Biochemist: A lone tryptophan marks this site on the target, a tautomerase family protein from Hyphomicrobiales.

The target is: MPIVRISLFSGRDQEKKNAVASQITAVFSAVMGVPSSDTTVIFEEVEKADWYCAGVPFSQNIIEPSENS

The starting 94-residue minibinder is: DSSSKATIPVKIELEFFRGGGRNYVRIPVQIELNKDGKLTISIDRPRRGYSKIKAVVRLILLAAVKLLILDDGDEEELEAIEAAIEAKVDEAFQ

The predicted pose of the binder on its target:
């Protein structure tokens, strides 16, 4: 029973997520013969303020305030 | 001008059960579009190589990049990305 978890920033169109989930289900069916009812796809949407790399959230991509003139 | 794109992370985990119920394959995949427009793909190799899982991972990555990361269906970009995905998957499953 395949489970696919996708973590991504929130704000993507539901139509695109629907298409990805359908495509993934079709891939398991076509390649491995997995019945579609056995494939689970979960989107875990994360706010940019909640996704940290190197101690910095993606909501703050600019750390160097450079003021010339 | 698309040379200044921000980093856009996507994390994909594949789990499925095989054999005795507690044996499952987990394949963490990270996909990032860097600020230079370069696609960085990192695949954590499964302990055992499964040829059908390799094909599944390749196709899932292509779908994810095409639909979740790229905003349009530029055929020229898709071809380059497909080649990059294929290379990364081949490397990970050697």

Structural biologist: The structures and binding effects are all predictions, and experiments might disagree. The binder's first strand pairs with a target strand, its helix lies against a target helix, and its Pro9 nestles against target Phe9, Trp51 and Phe58. Each mutant is compared with the best design so far, the reference.

Biochemist: Binder Ile8 grazes target Arg12. Is the I8T mutant tighter or looser?

Structural biologist: Tighter, by prediction, and it becomes the reference. Thr8 also only grazes Arg12, but binder Lys11 now meets target Trp51, and binder Asp72 forms a salt bridge with target Lys16. The benefit may be indirect.

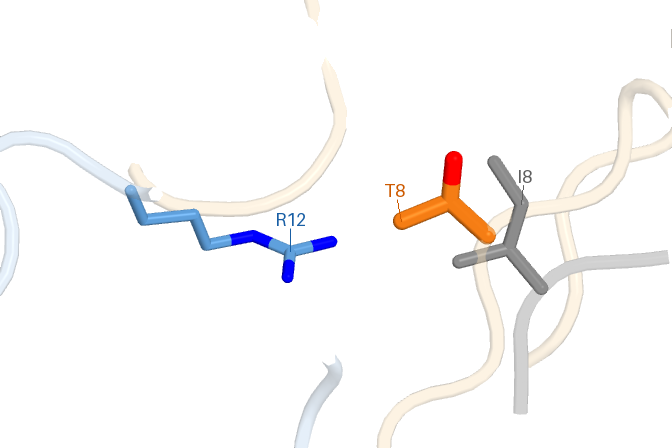
I8T beside target Arg12, with the old side chain gray, the new one orange and target residues blue. These views use one predicted model apiece and draw its polar contacts as dashes; some don't hold up in repeat predictions, and the text doesn't count them.

Biochemist: Binder Glu15 pairs backbones with target Ile3 and salt-bridges to Arg5; binder Gln30 has no lasting contact. Do E15Y and Q30T hold the target more firmly?

Structural biologist: No, about as firmly in the model, so the reference stays. Tyr15 keeps the backbone bond and lies against Ile3 and Arg5, perhaps trading charge attraction for packing.

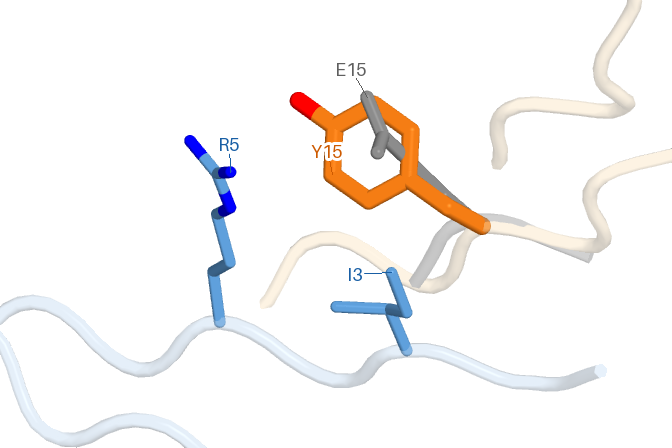
E15Y with target Ile3 and Arg5.

Biochemist: Binder Leu14 rests on target Phe28, while binder Ile69 has no regular partner. What do you predict for L14I with I69L?

Structural biologist: Probably stronger engagement, and both carry forward. Ile14 meets target Val4, Leu69 brushes target Arg12, and binder Phe16 picks up Phe28, though binder Phe17 loses its backbone bond to target Met1. Beta-branched isoleucine suits strands, but either substitution could be responsible.

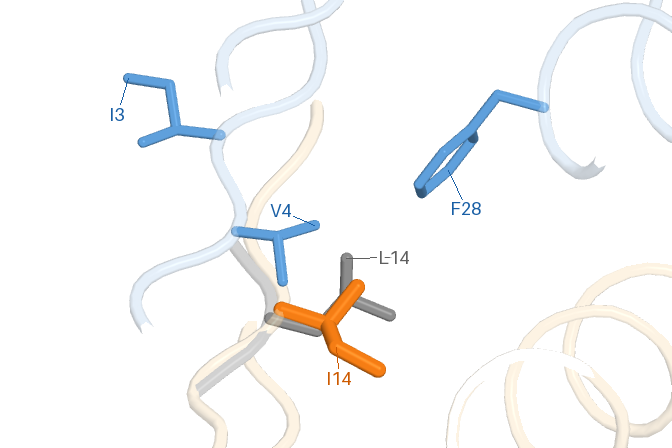
L14I with target Ile3, Val4 and Phe28.

Biochemist: Binder Phe16 touches target Pro2, Phe28 and Met32, and binder Ala63 touches target Gln23; binder Gln30 and Ala64 lack stable contacts. What do F16Y, Q30E, A63I and A64V do?

Structural biologist: They strengthen predicted binding, giving a new reference. Ile63 spans target Val20, Gln23 and Ile24, Val64 skims target Ile6 and Val20, and Tyr16 keeps Pro2 and Met32. Binder Phe17 regains its backbone bond. Larger hydrophobic side chains plausibly fill space between the helices, though no substitution is isolated.

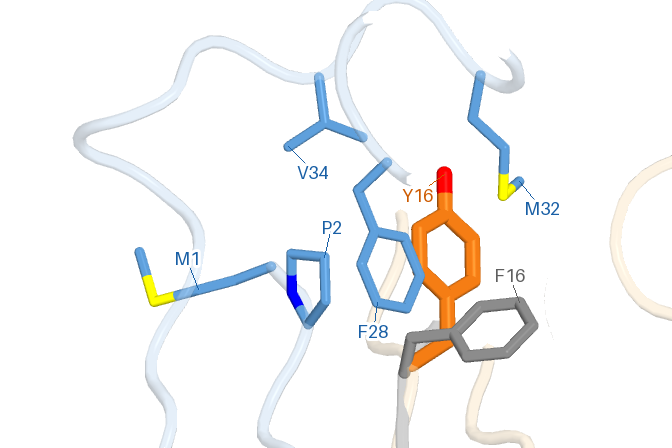
F16Y with target Pro2, Phe28 and Met32.

Biochemist: Binder Val10 and Ile12 skim the target strand. Binder Val56 sits against target Val27, Phe28, Val31 and Met32, and binder Ile60 against target Ile24 and Phe28. Better or worse after V10I, I12A, V56A and I60H?

Structural biologist: Far worse, the model says. Ala56 hardly reaches its four partners, and His60 loses Phe28. Stripping carbon from this hydrophobic patch while adding polarity is a likely cause, although the strand substitutions may contribute.

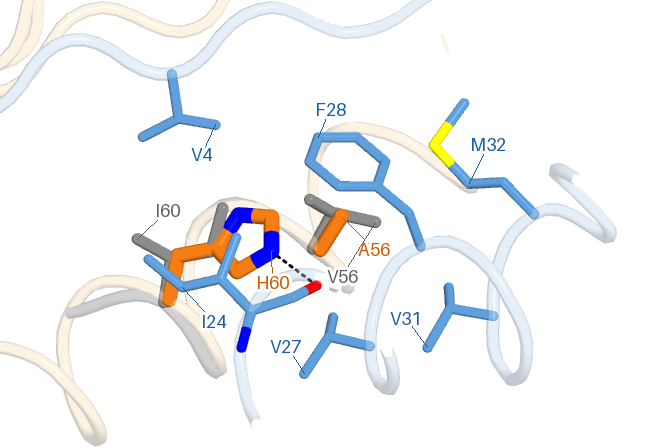
V56A and I60H with target Ile24, Val27, Phe28, Val31 and Met32.

Biochemist: Binder Lys11 contacts target Ser7 and Trp51, binder Glu13 salt-bridges to target Arg5, and the binder's Val64 touches lightly and Lys35 not reliably. Are K11F, E13Y, K35I and V64Y beneficial?

Structural biologist: No, they are predicted to be severely detrimental. Backbone pairing survives, but Phe11 loses Trp51, and the salt bridges to target Arg5 and Lys16 vanish. Tyr64 makes only glancing contacts and may be too bulky, but the blame cannot be divided.

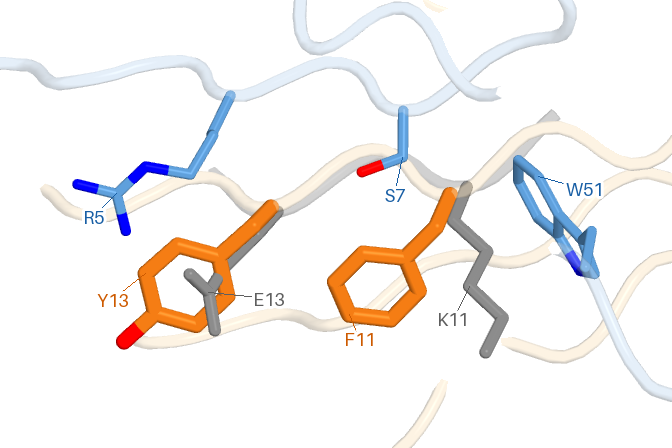
K11F and E13Y with target Arg5, Ser7 and Trp51.

Biochemist: Binder Glu13 and Glu15 share target Arg5, and binder Ile63 spans the target helix. Binder Leu68 touches target Leu8 and Val20, its backbone bonding to target Arg12. Tighter or looser with E13N, E15N, I63H and L68R?

Structural biologist: Much looser, as computed. Both Arg5 bridges go, His63 keeps only target Gln23, and Arg68 leaves its hydrophobic partners and sits near Arg12. Lost packing and charge repulsion probably combine.

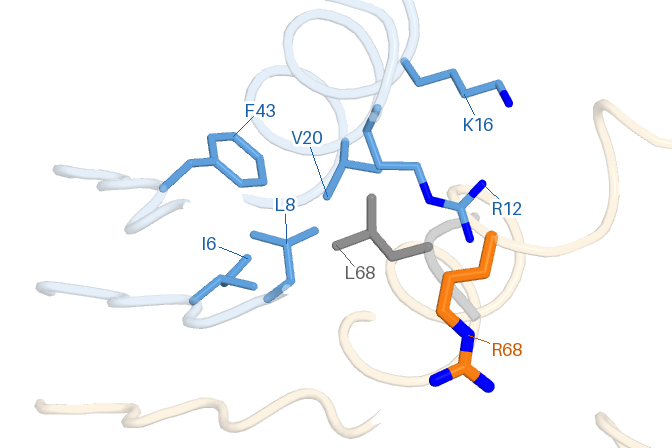
L68R with target Leu8, Arg12 and Val20.

Biochemist: Binder Lys11 lies on target Trp51, and binder Lys35 is unengaged. Do K11D and K35P give a firmer hold?

Structural biologist: No, the expected hold is less firm. Asp11 keeps the same partners and Pro35 gains none, so local contacts don't explain it. Farther along, binder Tyr16 loses its packing and Phe17 its backbone bond, suggesting a loosened strand end.

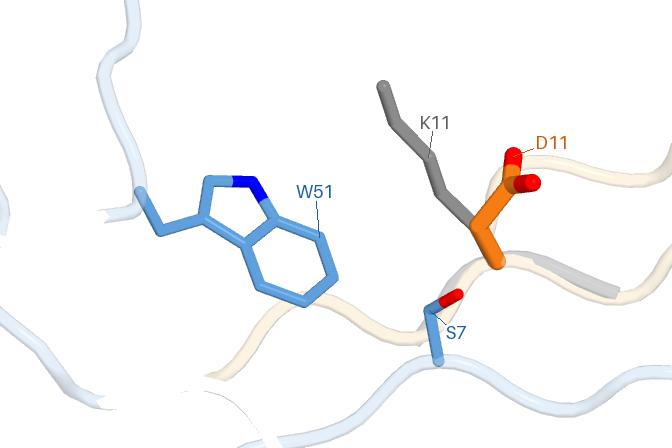
K11D with target Ser7 and Trp51.

Biochemist: Binder Leu67 covers target Ala19 and Val20. Predict the consequence of L67N.

Structural biologist: Probably no change in engagement, so leucine stays. Asn67 keeps Val20 and gives up Ala19, which suggests that contact is dispensable.

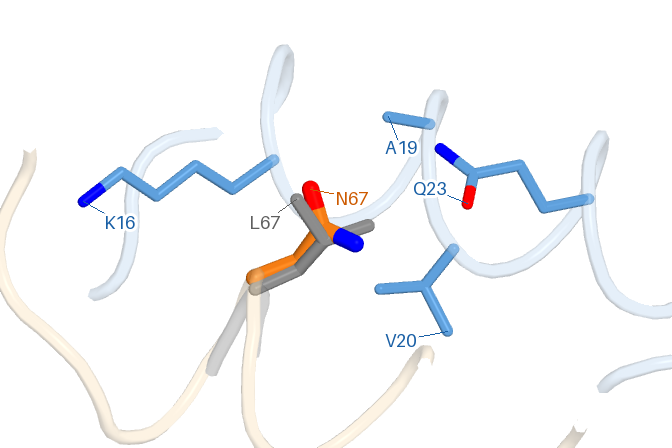
L67N with target Ala19 and Val20.

Biochemist: Binder Lys11, Ile12 and Glu15 line the target strand, and binder Leu59 touches target Val27. What do K11P, I12V, E15R and L59A do?

Structural biologist: They weaken modelled binding. Val12 meets target Ile6 and Ala59 still reaches Val27, but Arg15 faces the like charge of target Arg5, and binder Pro9 loses all three aromatic partners. Pro11 retains a backbone bond, yet may distort the strand.

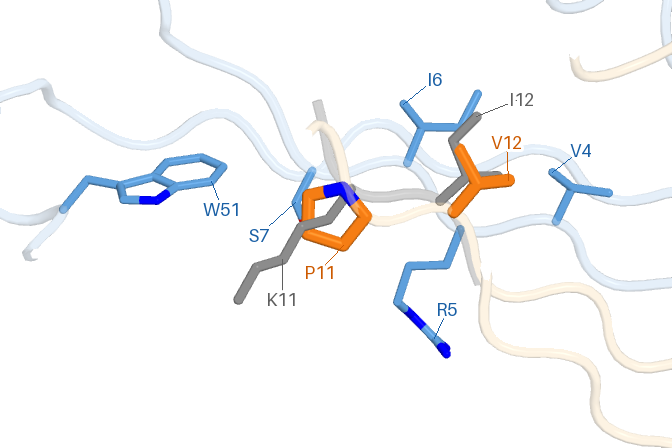
K11P and I12V with target Ile6, Ser7 and Trp51.

Biochemist: Binder Lys11 and Glu15 contact target Trp51 and Arg5 respectively, binder Glu32 brushes target Phe58, and binder Ala6 is unengaged. Better or worse after A6F, K11Y, E15H and E32L?

Structural biologist: Neither; predicted binding is similar. Tyr11 lies on target Ser7 and Trp51, His15 trades the salt bridge for packing against target Ile3, Phe6 reaches target Asn61, and Leu32 loses touch. Gains and losses may cancel.

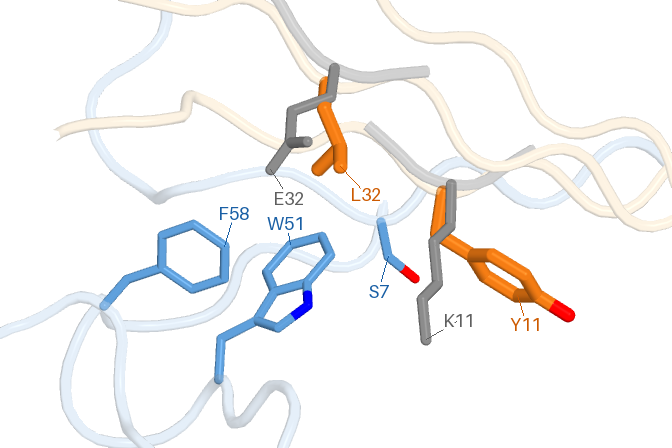
K11Y and E32L with target Ser7, Trp51 and Phe58.

Biochemist: Binder Val10 grazes the target's strand and Trp51, where binder Lys11 rests. Are V10A and K11I beneficial?

Structural biologist: No, they are computed to be inconsequential. Ala10 still touches lightly, and Ile11 preserves the backbone bond and Trp51 contact. Binder Tyr16 loses its packing here too, so that loss alone is unlikely to explain the mutant containing K11D.

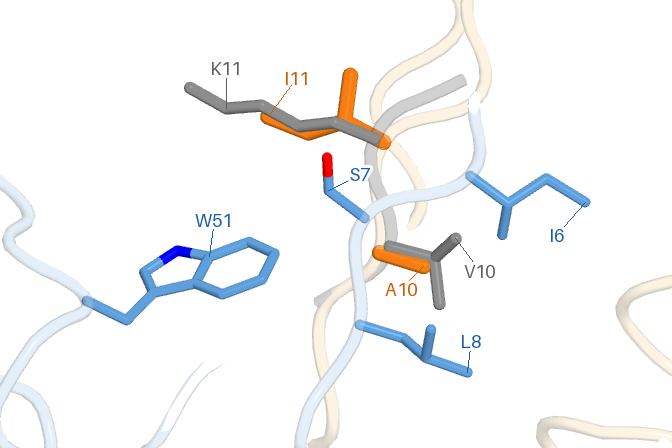
K11I and V10A with target Ile6, Ser7, Leu8 and Trp51.

Biochemist: Binder Glu32 only just reaches target Phe58. Is E32I tighter or looser?

Structural biologist: Neither; predicted affinity roughly matches the reference. Ile32 has no stable contact. Both salt bridges to target Arg5 disappear as well, suggesting they add little.

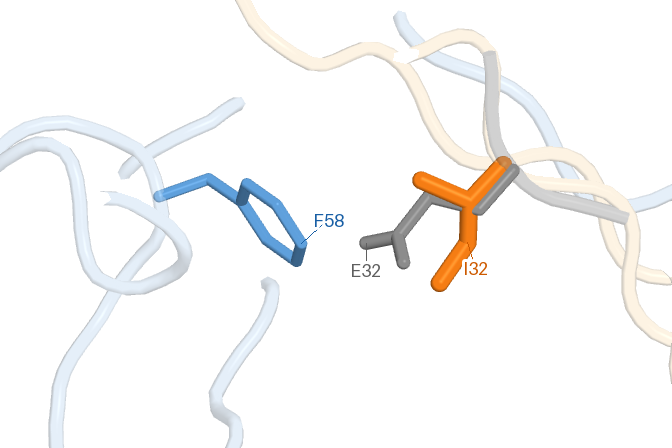
E32I with target Phe58.

Biochemist: Binder Ile12 and Ile14 skim the target strand, binder Glu13 holds target Arg5 by backbone and charge, and binder Val56 sits on the hydrophobic patch. Do I12Q, E13W, I14Y and V56I bind more firmly?

Structural biologist: No, less firmly, by prediction. Ile56 keeps all four partners, but Trp13 loses both links to Arg5, and Gln12 and Tyr14 make only faint contact. Disrupted strand pairing seems the likeliest cause.

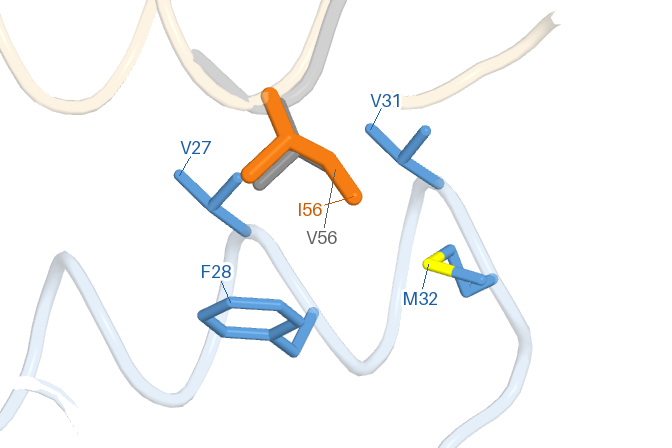
V56I with target Val27, Phe28, Val31 and Met32.

Biochemist: Binder Lys5 grazes the target's Ile63, binder Ile12 skims the strand, binder Lys35 is unengaged, and binder Leu67 covers target Ala19 and Val20. Your prediction for K5M, I12Y, K35W and L67Y?

Structural biologist: Probably unchanged engagement. Tyr12 lies against target Val4 and Ile6, Trp35 reaches target Pro65, and Tyr67 adds a hydrogen bond to target Gln23. The contacts don't explain why these additions bring no gain.

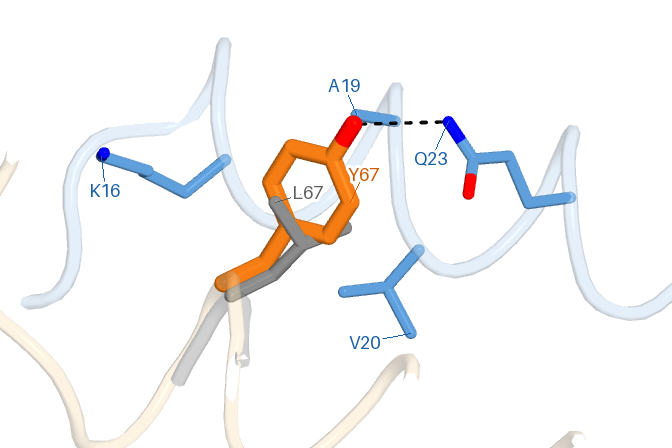
L67Y with target Ala19, Val20 and Gln23.

Biochemist: Binder Ile60, Ile63 and Leu67 line the target helix, and binder Asp72 pairs with target Lys16. What do I60T, I63L, L67Y and D72Y do?

Structural biologist: Nothing notable; modelled binding holds steady. Thr60 loses target Phe28, Leu63 loses target Val20, and the Lys16 and Arg5 bridges go. Tyr67 again bonds to target Gln23, possibly compensating.

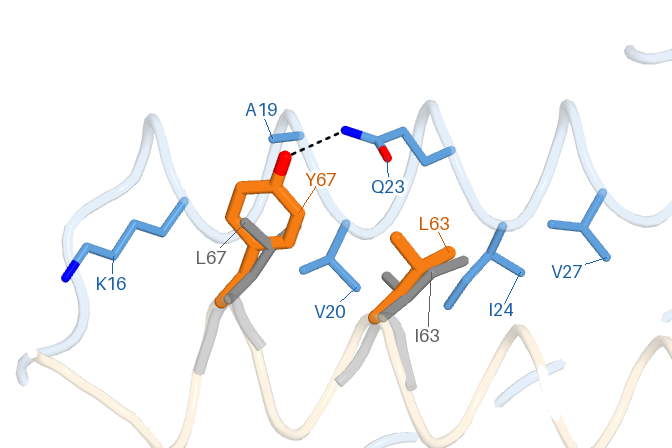
L67Y and I63L with target Ala19, Val20, Gln23 and Ile24.

Biochemist: Binder Phe17 rests on target Met1 and Ile3, and binder Leu68 on target Leu8 and Val20; binder Ile12 touches lightly and Ala6 not reliably. Better or worse after A6K, I12D, F17I and L68Q?

Structural biologist: Much worse, in the prediction. Ile17 keeps only its backbone bond, Gln68 loses Leu8, and Asp12 puts a charge beside target Ile6. Each plausibly erodes hydrophobic contact.

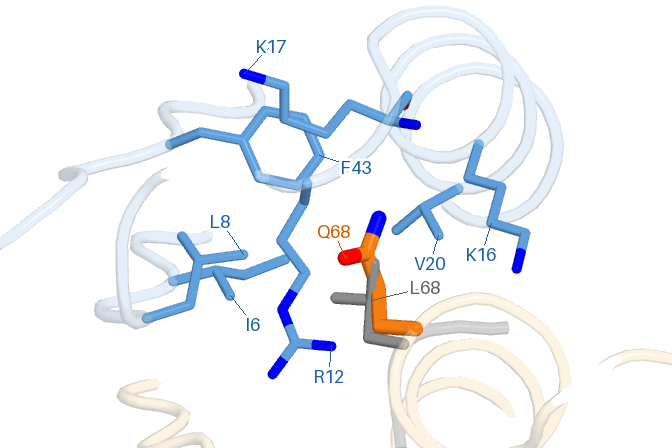
L68Q with target Leu8, Arg12 and Val20.

Biochemist: Which design is best overall?

Structural biologist: The one carrying I8T, L14I, F16Y, Q30E, A63I, A64V and I69L. It is predicted to bind far better than the start, with a confidently modelled interface.

Its sequence is: DSSSKATTPVKIEIEYFRGGGRNYVRIPVEIELNKDGKLTISIDRPRRGYSKIKAVVRLILLIVVKLLLLDDGDEEELEAIEAAIEAKVDEAFQ

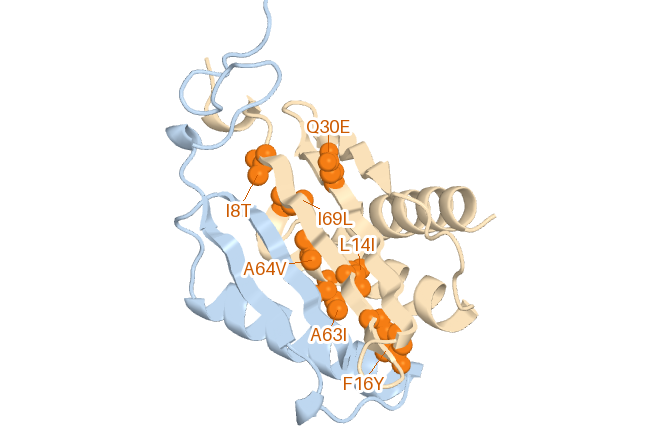
The final complex, with the target pale blue, the binder pale orange and side chains that differ from the start as orange spheres.

Biochemist: What does this target want from a binder?

Structural biologist: The predictions favor an intact strand, with binder positions 11, 13, 15 and 17 pairing backbones with target Ser7, Arg5, Ile3 and Met1. At its ends, binder Pro9 fits the aromatic cluster and Phe17 supplies a packing ring. Positions 11 and 15 accept several side chains, and the salt bridges appear optional.

On the binder helix, they favor aliphatic side chains: Val56 and Ile60 at the target's Phe28 patch, Ile63 across target Val20 and Ile24, and Leu68 against target Leu8. Binder position 67 is more forgiving.

They disfavor arginine facing target Arg5 or Arg12, proline in the middle of the paired strand, small or strongly polar residues at binder position 12, alanine at 56, histidine at 60 or 63, tyrosine at 64 and polar residues at 68. Those warnings all come from combined substitutions, so each remains an inference.